Substitutions in an antibody Fv directed at the toxin YoeB

The target, toxin YoeB from Epilithonimonas, is represented by this sequence: MARRRKLNWQFEAQQDRKEIFQYWNKKNKSKEYSKRLNQLFRRKTEALKDFPYNGHTTNLENVRVLVIEKYLIVYEIFEQEVLISRIWDGRRNPEILKLK

The starting antibody Fv has these variable domains: VH: EVQLLESGGGLVQPGGSLRLSCAASGFTFSQIYMSWVRQAPGKGLEWVSSIHAFNGRTYYADSVKGRFTISRDNSKNTLYLQMNSLRAEDTAVYYCARTTRGGDKTASGLEVWGQGTTVTVSS VL: QAVLTQPASLSASPGASASLTCTLRSGFNVGDFYIYWYQQKPGSPPQYLLRYNSDSDKQQGSGVPSRFSGSKDASANAGILLISGLQSEDEADYYCMIFHSRRHVFGGGTKLTVL

Backbone model:
């Protein structure tokens, strides 16, 4: 059985996540959705340690996308790790699957 | 046919600067991670720097951090290495190398190499 | 201490086999890494030979003869390049490499002499 990859969140992805939670906390005047969204982000990205190829393919061979609610979790697959690189709003970035 | 062609090497005094270029052809340059590897005379291979295809992310060996800058121009299919504050120990043949293309999703090997360009830093 | 250690030299006869080792430092487990192998002849750039992770997850470089093969010795914590049916043209420097923390890490190289 192949060795399990480590999961690392890049600085930009951590900032993206923080901004998403701040937006929903303000909009809803409650932390309930952001807590649920955080649990979903955590659970789905942790699964990439075992199943890194489960996300949608892109034009870059080692870059894949998880779709979670309205968000696109862009991640890079390396030999020893999965890097969570960005979280993009799927409505704002319709061309993400054609990465440059 | 995939080809990589380095240029820009030469003789330079310590503290000087050089800019290396690597012209790429035969593949979709913008989709490929690129690296520089050097080899000092009579010595082994030493990784210098890499630039990723996604998000422009760069990485450097500790021996060159702060002095060398890797960059790419996808419109010209060209990889660059700006070398500043050169030292005698930077004397080497500098190779550009291409990482995995397409079919090997996670592999990070250096599968295609250029012929190299020689940098000599002489006090 | 170097991450990858290779013997400085190795000699073998034509027609025989050579087994080149690439030992990982304590704290690294060979089972976790693809082991990449490169051949370099004097005056030439390195050439990619193959990579090995397991028998079901390996790749031969383009045009590389099947007499070059990779394996791992878990008890020695080492990657192995086996060259069978040695030919005089196999005389070269051989480097192993791993990709770790977004860095390419090379061994010191082995000079193979075919006598």

The site consists of several target strands and their adjoining loops. It offers nonpolar side chains, including Leu60, Val63, Val74 and Phe78, among the acidic Glu61, Glu76, Glu79 and Glu81. Residues are numbered sequentially along each chain, without an antibody numbering scheme. All structures and effects on binding described here are computed, and none is measured. Each step is compared with the baseline, the best design up to that point.

The first step changes heavy-chain glycine 102 to alanine in CDR-H3, and predicted binding is essentially unchanged. Glycine only grazes target Glu61, and alanine grazes both Glu61 and Asn62. Heavy-chain Thr106 loses its packing against target Tyr53 and Ile77 at no evident net cost. The starting design remains the baseline.

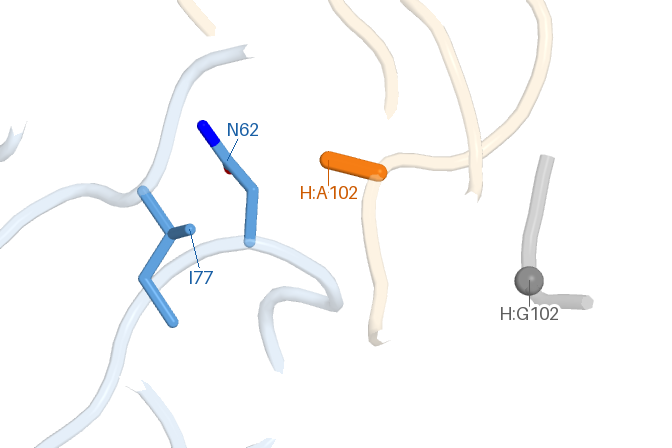
Heavy-chain glycine 102 (gray, from the old binder laid onto the new pose) to alanine (orange), with target Asn62 and Ile77 in blue. The close-ups each come from a single predicted structure, whose polar contacts are dashed; the description keeps to bonds found in a majority of the models.

Heavy-chain histidine 52 to threonine, in CDR-H2, ranks better and becomes the baseline. Histidine rests against target Phe78, whereas the smaller threonine only brushes target Glu76. Elsewhere, light-chain Arg102 gains packing against target Glu81. Removing the ring may let neighbouring residues settle, but the contacts do not clearly explain the gain.

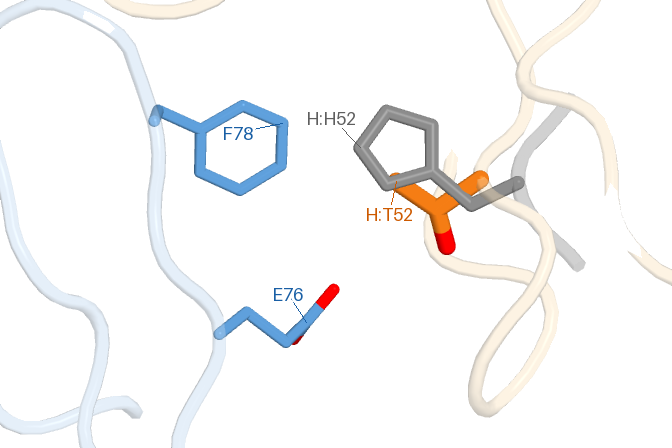
Heavy-chain histidine 52 to threonine, with target Glu76 and Phe78.

In CDR-H3, heavy-chain lysine 105 to proline is predicted to be tolerated, without displacing the baseline. Lysine lies against target Tyr53 and Glu61, close to the like charge of Arg64; proline keeps only the Glu61 contact. Heavy-chain Thr106 gains packing against target Phe78, while light-chain Asp32 loses its salt bridge to target Arg3. These gains and losses may cancel.

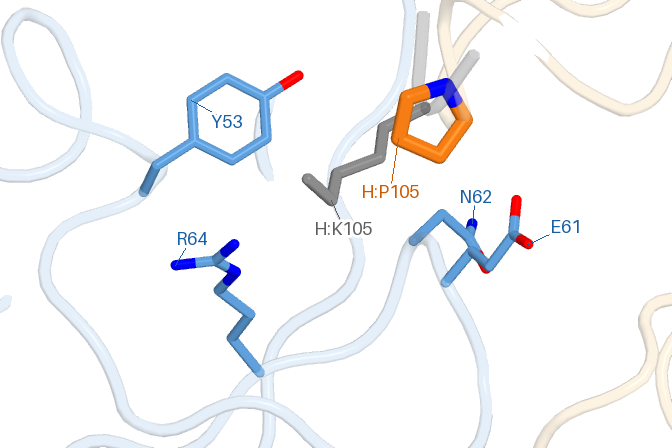
Heavy-chain lysine 105 to proline, with target Tyr53, Glu61, Asn62 and Arg64.

Combining heavy-chain lysine 105 to tryptophan with threonine 106 to arginine has a negative predicted effect, and both are discarded. Tryptophan meets target Tyr53 and Ile77 but gives up Glu61. Arginine finds no stable partner, where threonine lightly touches target Arg5, Tyr53 and Glu79. Two bulky residues may suit this loop poorly, though neither can be blamed individually.

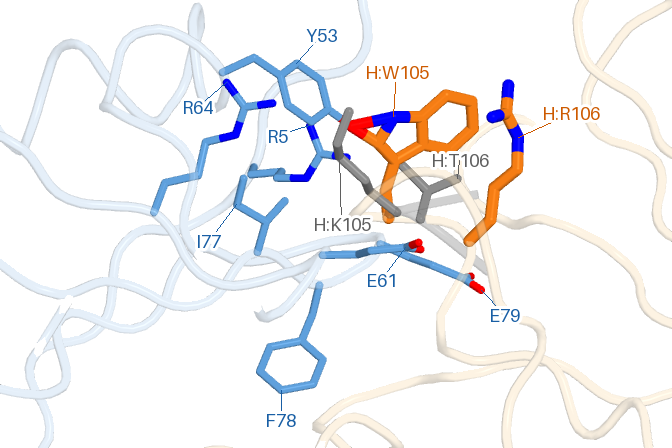
Heavy-chain lysine 105 to tryptophan and threonine 106 to arginine, with target residues including Tyr53, Glu61 and Ile77.

Heavy-chain phenylalanine 54 to valine, in CDR-H2, is predicted to be severely damaging and is rejected. The ring contacts target Leu60, Val63, Val74, Glu76, Ser85, Arg86 and Trp88, whereas valine scarcely reaches Leu60. Packing also disappears between heavy-chain Lys105 and target Tyr53, and between light-chain Arg102 and target Glu81. Valine is hydrophobic too, so this patch probably also requires the reach and breadth of the ring.

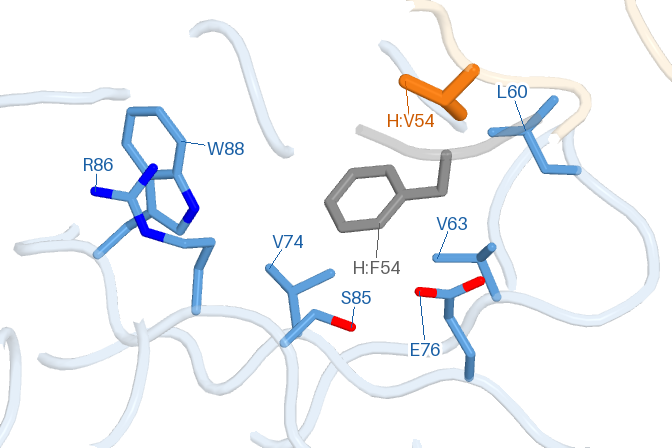
Heavy-chain phenylalanine 54 to valine, with target residues including Leu60, Val63, Val74 and Trp88.

Light-chain histidine 100 to threonine, in CDR-L3, ranks about level with the baseline, which stands. Histidine forms a hydrogen bond to target Gln80, and threonine makes no lasting target contact. The bond appears dispensable, perhaps because water can satisfy the same groups.

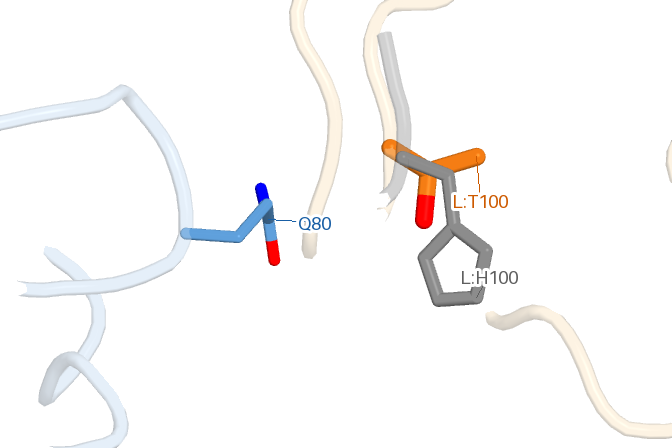
Light-chain histidine 100 to threonine, with target Gln80.

With heavy-chain serine 108 to phenylalanine in CDR-H3, predicted binding is improved, and the substitution joins heavy-chain Thr52 in the baseline. Serine's packing and side-chain hydrogen bond with target Glu79 are lost, but the backbone hydrogen bond survives, and the ring lies against target Asn62 and Phe78. Light-chain Arg102 shifts its packing from target Glu81 to Phe78. Heavy-chain Thr106 gains a backbone hydrogen bond to target Tyr53, while heavy-chain Lys105 leaves that tyrosine and the like charge of target Arg64. Burial of aromatic surface around target Phe78 plausibly outweighs the lost polar contact.

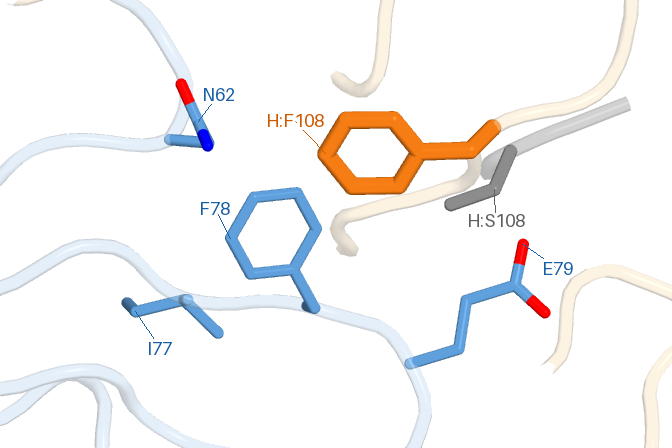
Heavy-chain serine 108 to phenylalanine, with target Asn62, Ile77, Phe78 and Glu79.

The predicted effect of heavy-chain arginine 101 to histidine, also in CDR-H3, is neutral, so arginine stays. Both side chains sit against target Glu61, but only arginine forms a salt bridge. That charge pair seems to contribute little.

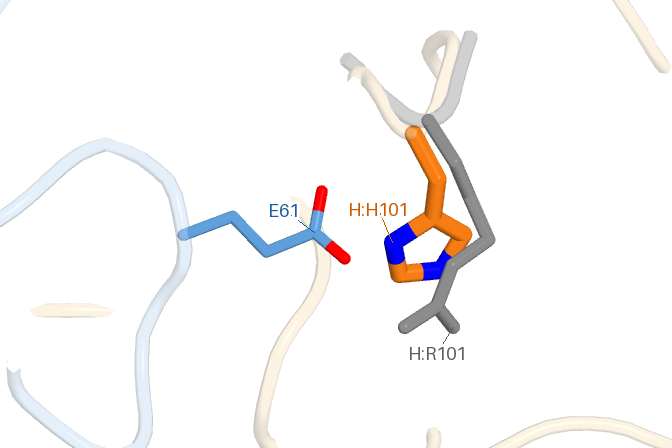
Heavy-chain arginine 101 to histidine, with target Glu61.

Changing heavy-chain threonine 106 to glycine leaves predicted binding about the same and is not carried forward. A backbone hydrogen bond to target Tyr53 and packing against Asn62 give way to faint contacts with target Tyr53, Phe78 and Glu79. The interface apparently depends little on this side chain.

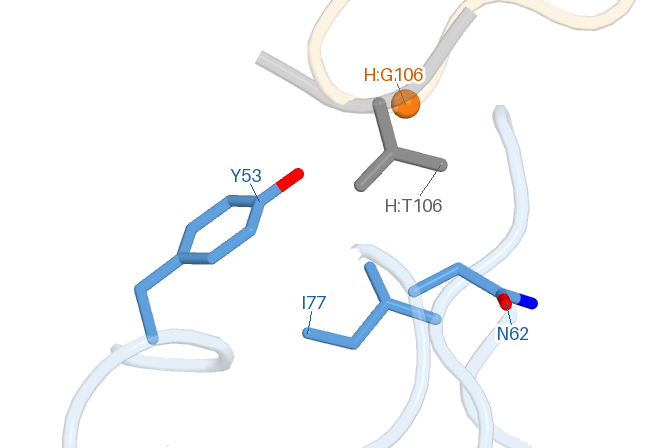
Heavy-chain threonine 106 to glycine, with target Tyr53, Asn62 and Ile77.

Heavy-chain phenylalanine 108 to glycine ranks far worse and is dropped. Glycine loses the packing against target Asn62 and Phe78, and retains only a marginal contact with Glu79 in place of the backbone hydrogen bond. Backbone bonds from heavy-chain Thr106 to target Tyr53 and from light-chain Phe99 to target Gln80 also vanish, although heavy-chain Arg57 gains contact with target Gln10. The spread of these losses suggests that the ring steadies its surroundings as flexible glycine cannot.

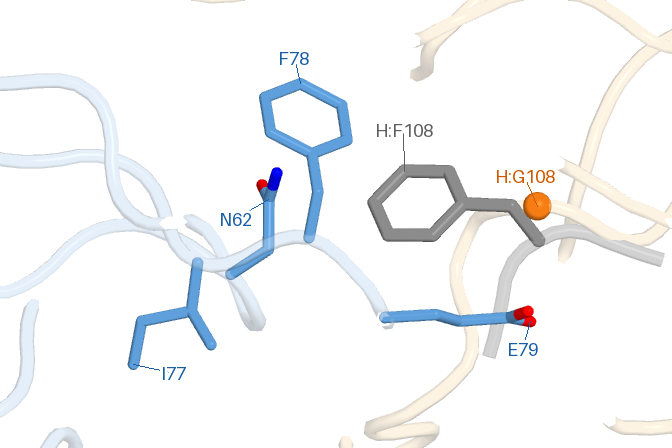
Heavy-chain phenylalanine 108 to glycine, with target Asn62, Ile77, Phe78 and Glu79.

Heavy-chain aspartate 104 to asparagine, in CDR-H3, is predicted to be tolerated without benefit, leaving the baseline in place. Either residue merely skims target Tyr53, consistent with a peripheral position where the negative charge matters little.

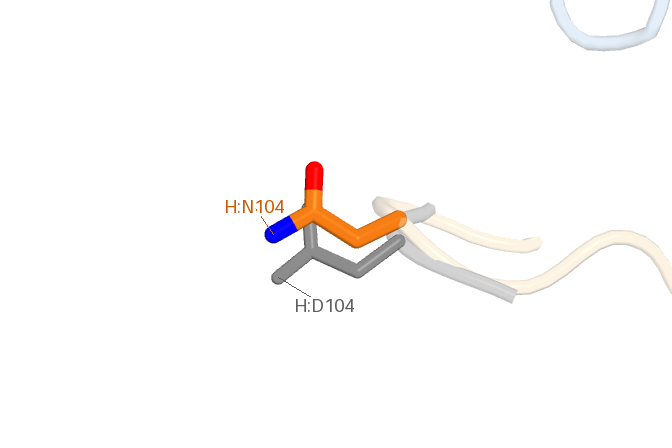
Heavy-chain aspartate 104 to asparagine, with no target residue near enough to be drawn.

On changing heavy-chain phenylalanine 108 to histidine, predicted binding is reduced, so phenylalanine is retained. Histidine preserves the contact with target Phe78 and the backbone hydrogen bond to Glu79, but loses Asn62. Heavy-chain Arg57 again picks up target Gln10. A smaller, more polar ring seems to replace phenylalanine only in part.

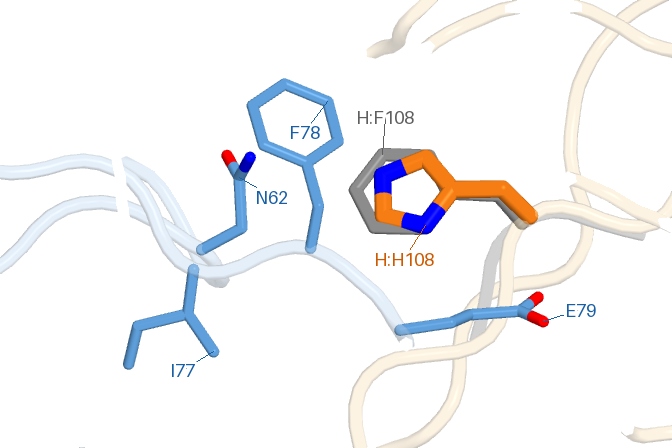
Heavy-chain phenylalanine 108 to histidine, with target Asn62, Ile77, Phe78 and Glu79.

In CDR-L1, light-chain tyrosine 34 to asparagine ranks about the same and is not adopted. Both residues lie against target Glu79, and asparagine adds a hydrogen bond to it. The bond may simply compensate for the smaller surface of the amide.

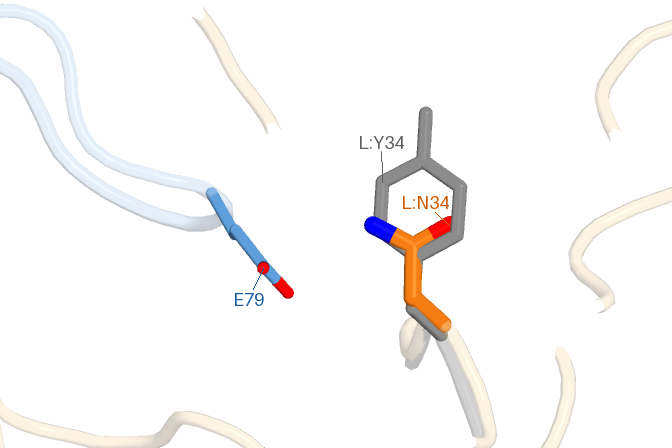
Light-chain tyrosine 34 to asparagine, with target Glu79.

Heavy-chain asparagine 55 to leucine in CDR-H2, together with threonine 100 to arginine in CDR-H3, is predicted to be advantageous, and both enter the baseline. Asparagine grazes target Arg86, and leucine grazes Ser85 as well. Arginine just reaches target Glu61, where threonine has no persistent contact. Heavy-chain Arg57 gains packing against target Gln10, while heavy-chain Phe54 loses it against target Arg86. Added nonpolar surface or a positive charge near the acidic loop could help, but such slight contacts settle little, and neither substitution can be credited alone.

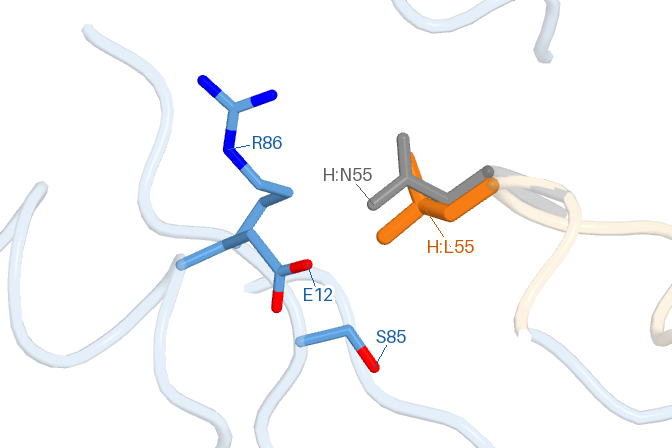
Heavy-chain asparagine 55 to leucine, with target Glu12, Ser85 and Arg86.

For heavy-chain threonine 106 to leucine, predicted binding is effectively unchanged, and threonine stays. Leucine keeps the contacts with target Tyr53 and Ile77 and adds Glu61 and Asn62. Heavy-chain Phe108 also gains packing against target Glu79, as does light-chain Asn53 against target Met1. More extensive contact therefore does not by itself ensure a better rank.

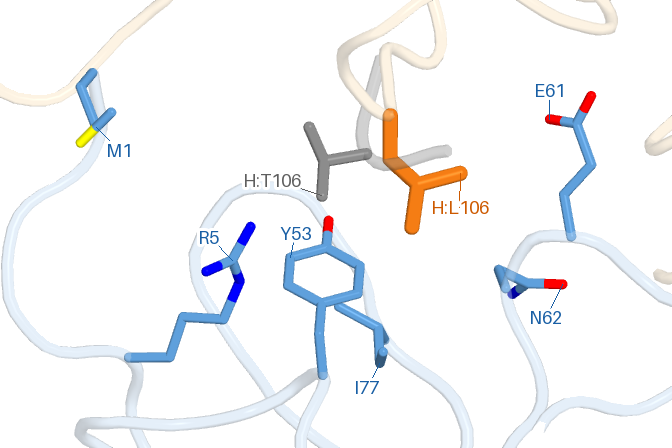
Heavy-chain threonine 106 to leucine, with target residues including Tyr53, Glu61, Asn62 and Ile77.

The best design overall ranks far better than the start. It carries four heavy-chain substitutions: histidine 52 to threonine, asparagine 55 to leucine, threonine 100 to arginine and serine 108 to phenylalanine.

Its sequence is: VH: EVQLLESGGGLVQPGGSLRLSCAASGFTFSQIYMSWVRQAPGKGLEWVSSITAFLGRTYYADSVKGRFTISRDNSKNTLYLQMNSLRAEDTAVYYCARTRRGGDKTAFGLEVWGQGTTVTVSS VL: QAVLTQPASLSASPGASASLTCTLRSGFNVGDFYIYWYQQKPGSPPQYLLRYNSDSDKQQGSGVPSRFSGSKDASANAGILLISGLQSEDEADYYCMIFHSRRHVFGGGTKLTVL

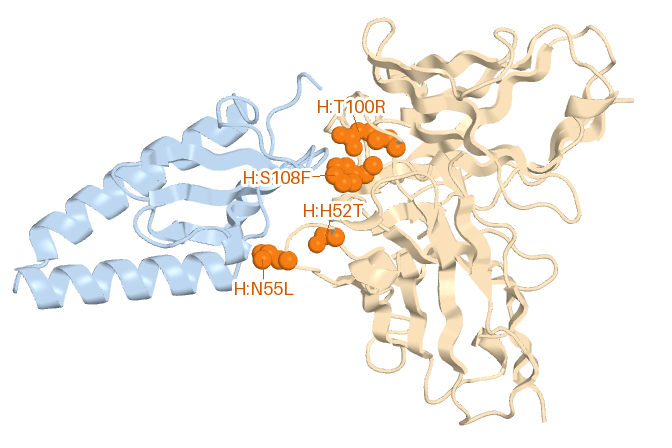
The whole final complex, with the target pale blue, the binder pale orange and the side chains that differ from the start as orange spheres.

The predictions favor a binder anchored by two large, nonpolar aromatic side chains. Heavy-chain Phe54 covers target Leu60, Val63 and Val74, while heavy-chain Phe108 meets target Asn62 and Phe78 and bonds through its backbone to Glu79. In the confidently modelled final interface, polar residues complement the surrounding acids: heavy-chain Arg57 pairs with target Glu12 and Glu76, light-chain Arg102 with target Glu81, and light-chain Tyr36 with target Glu79, although no step tests these three binder residues directly.

The predictions also favor threonine over histidine at heavy-chain position 52, and heavy-chain Leu55 and Arg100 as a pair. Heavy-chain positions 101, 102 and 104 to 106, and light-chain positions 34 and 100, accept the single substitutions tried without gain. The changes to avoid, on this computed evidence, are shrinking either aromatic anchor, placing a polar residue at heavy-chain position 108, and combining heavy-chain Trp105 with Arg106.